Target, a cell division protein from Flavobacteriales (possibly one domain of it): MPKIEIITTINASLQRVFDLSRDIDLHQISMTKSKELAVGGRTSGLIEKGETVQWEGKHFGCYLTHTSLITEMNPPYYFVDEMTEGYFKYYRHDHYFTFKNEQCEMMDLINYEAPFGFLGKLFDAVLLNTHLTHLITQRNKVIKRKAENNEL

Starting design, a 66-residue minibinder: QEESPKTEFIKIMKKAAEAELKELKEAKKHADDDEKGDLKELIKDVEEFIDILDKALEEEEEEESQ

Computed backbone of the complex, before any changes:
């Protein structure tokens, strides 16, 4: 069972939502509090299978880095990013896109674990899960707004 | 002065907990009576977590100095 599951209904095509979800430039503006910057790997455009992006963001008053690798991609239905460097013990984010009831349904499944045993589990229970859920929710609001407000 | 990755992460967790505590206390100031009770319990939980992190940090610094 994933630790986070979010379903977002978006009035736009599968292809549009899929492309916005892997748009490095859009991601940098979606995380308003964390101020995410792509500082390594692919730093702009639409990330592809086998590519990495290294993110630097402000979380909990600290600038932290996180490197994601796109391990699977089946356009426009599905892709996966997995952490290759960062603070988690592991981090995997599955992105699913289905067209249902005349809208795109975007599903985000995230499975992760904080490091250092009991301390990490307690951090997750108290703060981390809520923080990550909020970050993804804000990301998805930006994707939805951009997808639905582009007339062309 | 070099820090272990575990010591560094404990410090990050403590900063996170302190930031959350500040936000909870601010929210409590503006909460109605029903919400104040819930916020008091959350504040207590975060304060206890900070105490656990302080003890863990002390233990890590003692081990690193040996």

The target site was largely hydrophobic, with L119, L122, F123, V126 and L127 on helices, C62 on a strand, and F60, Y87, P115 and F116 in loops. The binder's first helix reached across these elements, while its second lay against the helical part. All structures and binding outcomes here were computed, not measured. Each variant was built on the best design so far, the template, and compared with it.

The first variant changed I to K at position 12, which produced far weaker predicted binding. On the binder's first helix, I12 had rested against target Y87. With lysine the complex could not be placed reliably, so its new contacts were unknown. A charge was probably poorly tolerated on this nonpolar surface.

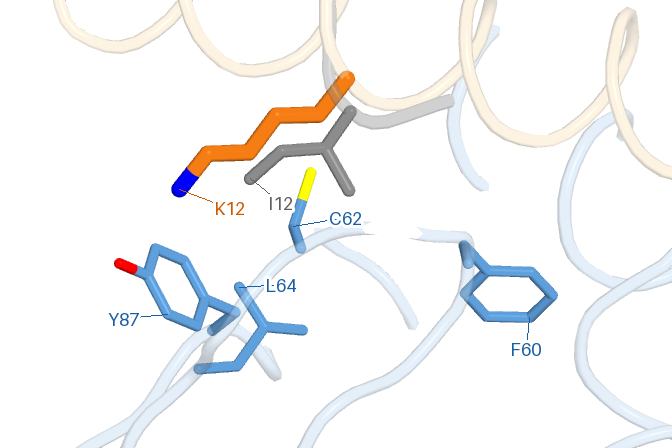
I to K at position 12 near target F60, C62, L64 and Y87, with the old side chain gray, the new one orange and target residues blue. Dashes in these pictures mark polar contacts in a single prediction; a bond that most other predictions lack is treated as absent in the text.

With I to L at position 52, the modelled complex was less stable. On the second helix, I52 had sat against target L122, which leucine only grazed, and binder F49 lost target V126. The two side chains are equal in size, so the position of the branch seemed to matter.

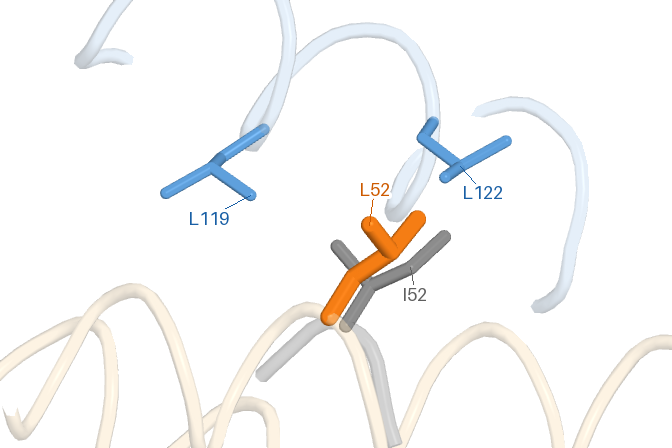
I to L at position 52, with target L119 and L122.

Changing E to R at position 20 appeared to leave predicted affinity higher. Both side chains, on the first helix, lay against target L127, so the contacts did not explain the gain. Arginine's longer aliphatic stem may have covered the leucine better, or the charge reversal may have helped. This variant became the template.

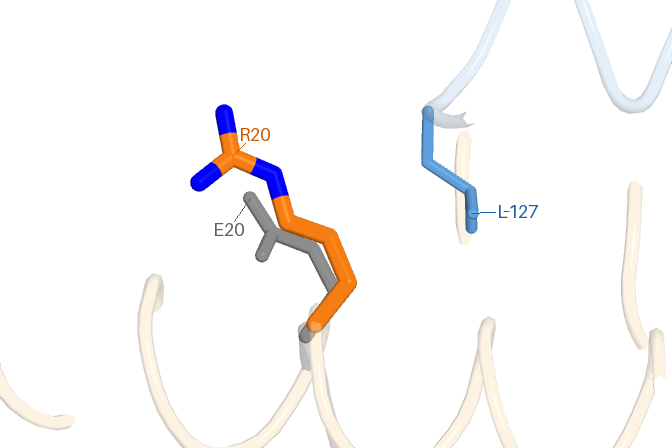
E to R at position 20, with target L127.

Next came I to T at position 10, which gave weaker predicted binding. I10, on the first helix, had nestled against target L119, whereas threonine hardly reached it. Threonine keeps the branched shape but is smaller and more polar, presumably a poorer partner for leucine.

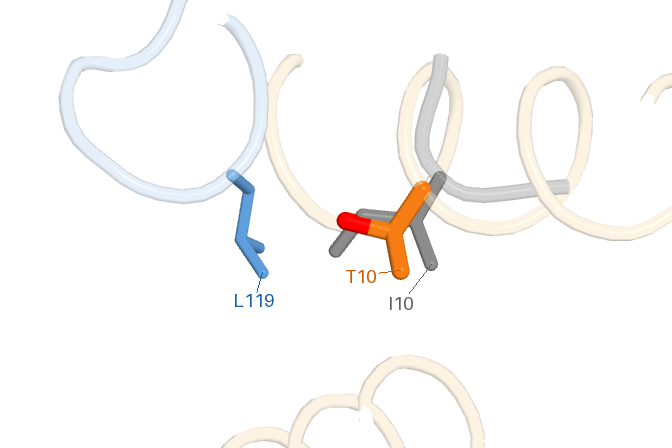
I to T at position 10, with target L119.

Once the binder carried K to Q at position 6 and A to G at position 17, both on the first helix, the computed complex was much less stable. Q6 still met target F116, and G17 brushed target L127 as alanine had. Binder F49 gained L127, while binder A56 lost target L119. Glycine may have loosened the helix, but the two edits could not be separated.

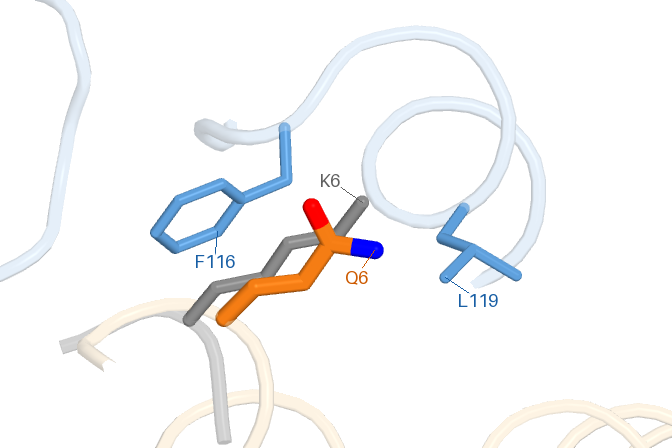
K to Q at position 6, with target F116 and L119.

M to L at position 13 left predicted affinity far lower. M13 had reached from the first helix to target L119 and F123, and no dependable binding arrangement emerged with leucine. Since both are hydrophobic, the slim, flexible methionine probably fitted a space that a branched side chain could not.

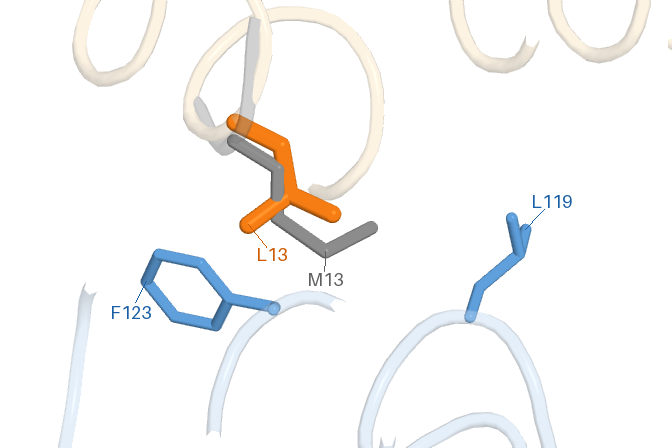
M to L at position 13, with target L119 and F123.

K to R at position 6, tried alone, produced weaker predicted binding. Arginine kept both the positive charge and the contact with target F116, but binder A56 again lost target L119. The bulkier tip may have shifted the binder slightly, though the local contacts offered no clear cause.

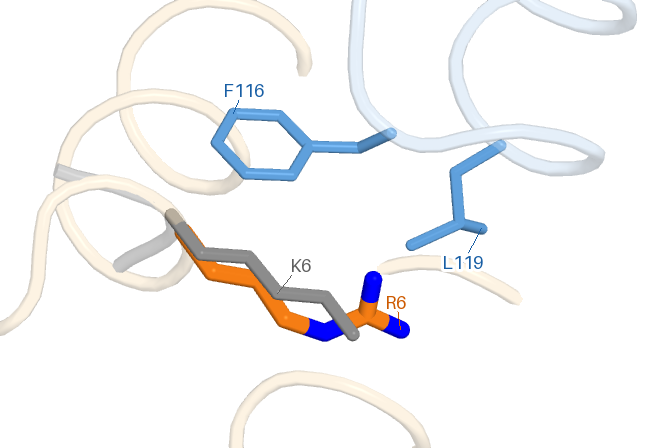
K to R at position 6, with target F116 and L119.

With F to I at position 9 and A to V at position 56, the modelled complex was about as stable as before. On the first helix, I9 kept target Y87 and F116 but gave up the phenylalanine's contacts with P115 and F123. On the second, V56 lost target L119, and binder I52 lost target L122. Neighbours seemed to compensate, as binder I10, M13 and L53 picked up target F116, P115 and L119, respectively. The template was unchanged.

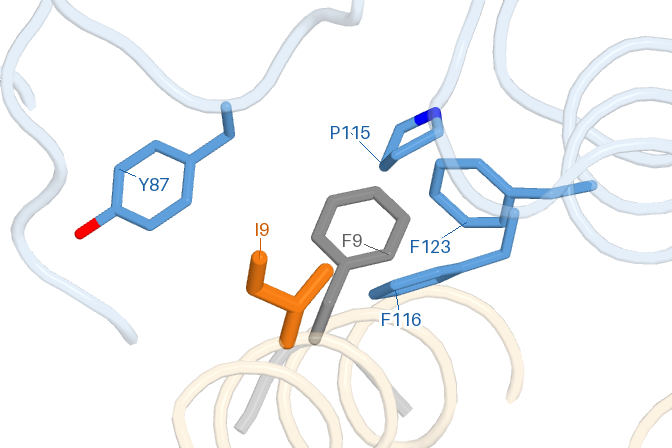
F to I at position 9, with target Y87, P115, F116 and F123.

The pairing of F to Y at position 9 with A to F at position 19 left predicted affinity higher. Y9 kept the old ring's contacts and added a hydrogen bond to the backbone of target Y87. Further along the first helix, where A19 had made no lasting contact, F19 reached target F60 and G61. Binder V46 also gained target V126. Either the hydrogen bond or the added aromatic surface could have been responsible, and both edits entered the template.

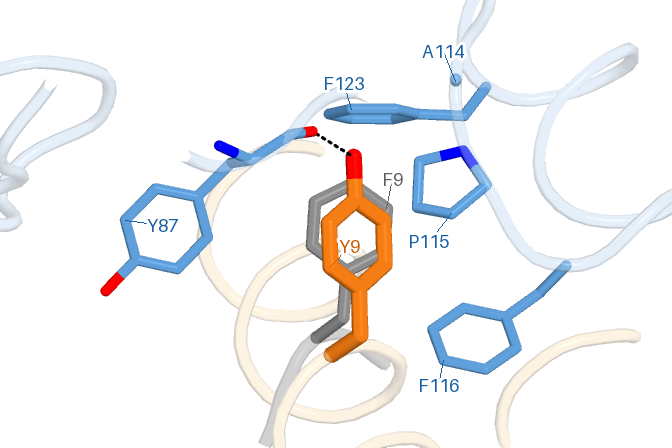
F to Y at position 9, with target Y87, A114, P115, F116 and F123.

I to F at position 12 produced tighter predicted binding. Isoleucine had met target Y87, while the ring extended to L64 and F123 as well. Binder Y9 gave up F123, and binder A17 and F49 settled against target L127. Together with the lysine variant, this suggested a roomy nonpolar hollow that isoleucine had underfilled. The edit was carried forward.

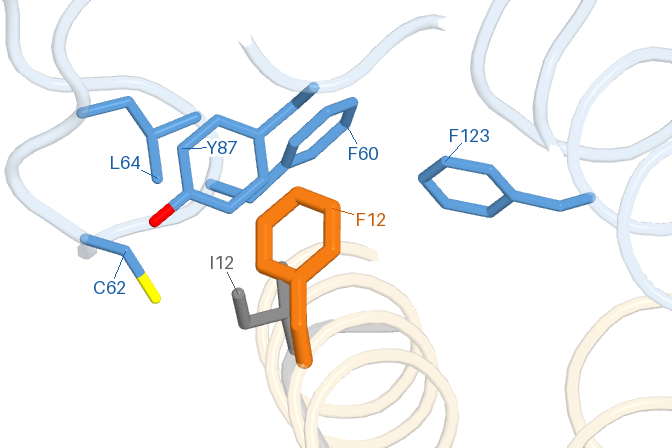
I to F at position 12, with target F60, C62, L64, Y87 and F123.

Given Q to G at position 1 and S to A at position 65, the computed complex was about as stable as the template's. These positions, in the binder's opening loop and at the end of its second helix, did not engage the target before or after. Neither edit was kept.

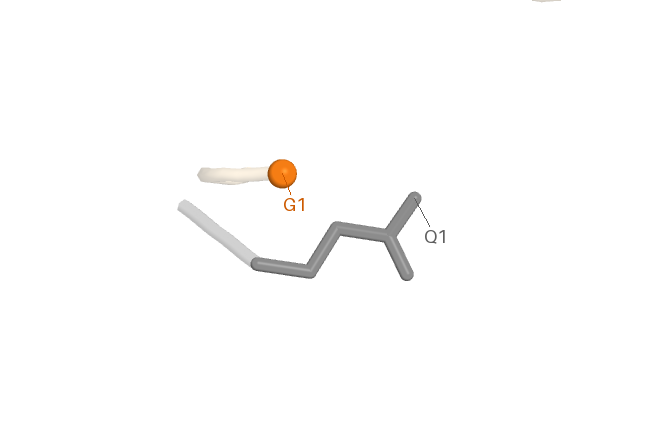
Q to G at position 1, with no target residue close enough to draw.

E to P at position 58 appeared to lower predicted affinity. Neither residue held a contact with the target, but nearby binder A56 lost target L119. Proline cannot donate a backbone hydrogen bond, so it probably distorted the second helix.

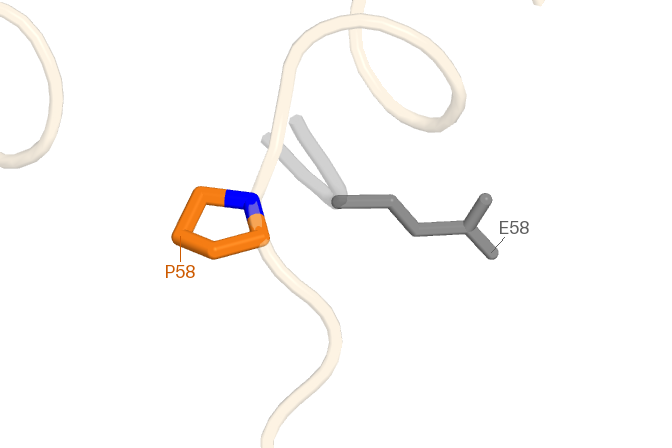
E to P at position 58, with no target residue close enough to draw.

K to L at position 6, combined with E to H at position 18, left predicted binding essentially unaltered. Leucine lay against target F116 as lysine had, and position 18, also on the first helix, stayed out of the interface. A charge at position 6 therefore seemed dispensable, at least in this pairing. The template stood.

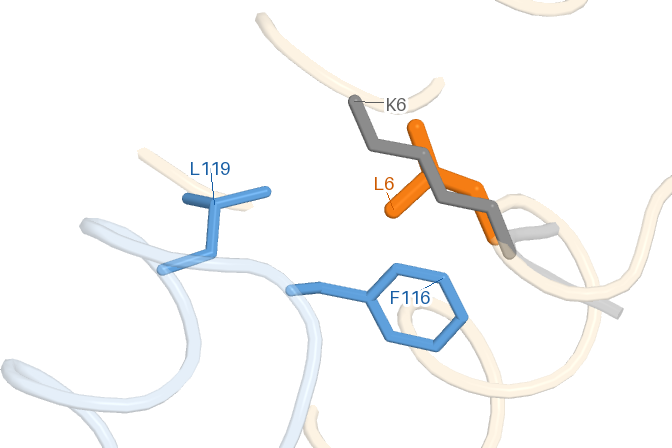
K to L at position 6, with target F116 and L119.

With I to A at position 10, the modelled complex was far less stable. Alanine lost target L119 altogether. Binder F12 moved from target Y87 toward H59, F60 and C62, binder Y9 lost its hydrogen bond, and binder A17 left target L127. Alongside the threonine result, this suggested that a sizeable hydrophobic side chain here held the first helix in place.

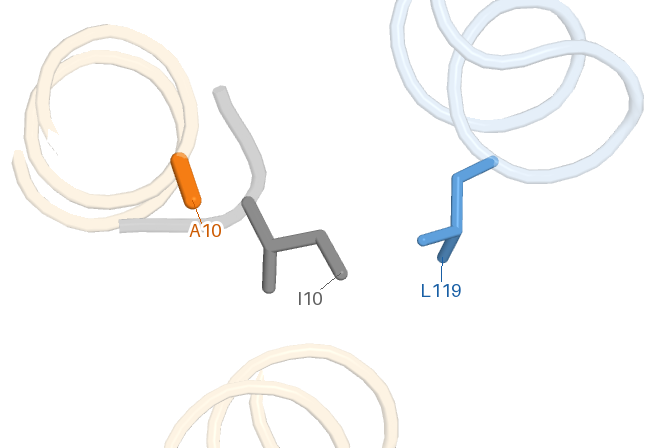
I to A at position 10, with target L119.

G to S at position 37 left predicted affinity about where it was. This second-helix position stayed clear of the target with either residue. Binder F12 gained target C62 without evident benefit, and the edit was not kept.

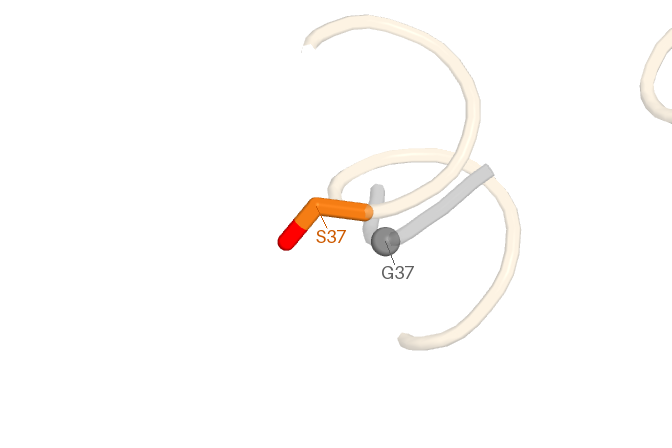
G to S at position 37, with no target residue close enough to draw.

A to K at position 16 produced far weaker predicted binding. Like alanine, lysine met target F60 and F123 from the first helix, and it added a hydrogen bond to target H131. Binder Y9 regained F123 and binder K15 moved from target C62 to F60, but binder F12 lost target Y87 and binder F19 lost target G61. A long, charged side chain between aromatic rings probably displaced the helix, costing more than the new bond returned.

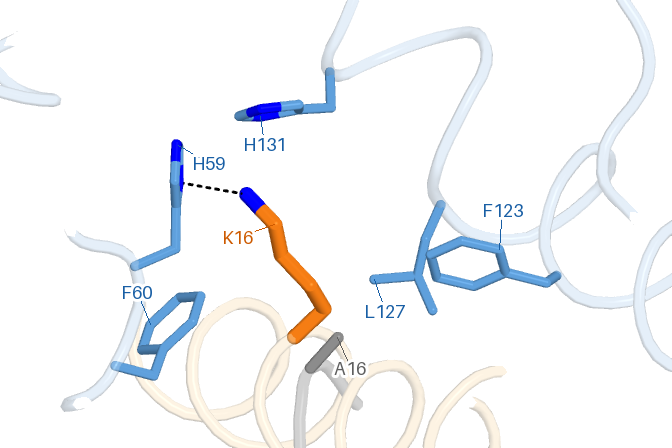
A to K at position 16, with target H59, F60, F123, L127 and H131.

The best design carried F to Y at position 9, I to F at position 12, A to F at position 19 and E to R at position 20. It was predicted to bind far better than the start, with a confidently modelled interface.

Final sequence: QEESPKTEYIKFMKKAAEFRLKELKEAKKHADDDEKGDLKELIKDVEEFIDILDKALEEEEEEESQ

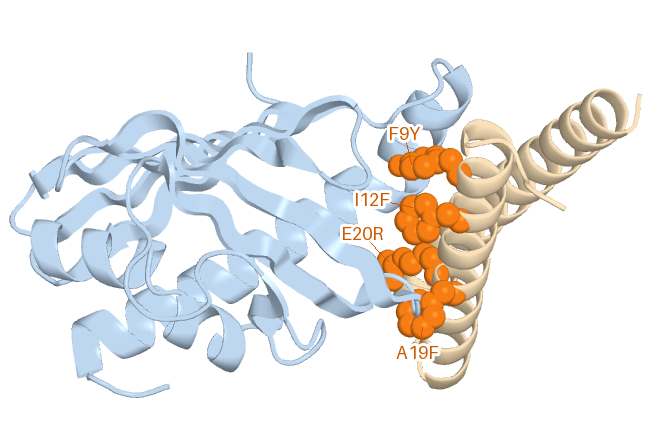
The final complex, with the target pale blue, the binder pale orange and side chains that differ from the start as orange spheres.

The predictions favored a closely fitted hydrophobic face on the binder's first helix. Its core was isoleucine at 10 against target L119, phenylalanine at 12 against target L64, Y87 and F123, methionine at 13 against target L119 and F123, and a small alanine at 16 beside target F60. Tyrosine at 9, bonded to the target Y87 backbone, and phenylalanine at 19, over target F60 and G61, were favored as a pair. Arginine was preferred to glutamate at 20, by target L127. On the second helix, F49 covered target L122, F123 and L127, and isoleucine at 52 suited L122 better than leucine did.

The predictions disfavored lysine at 12 or 16, smaller residues at 10, leucine at 13, arginine at 6, proline at 58, and the combination of glutamine at 6 with glycine at 17. The edits tried at the binder's ends made little predicted difference.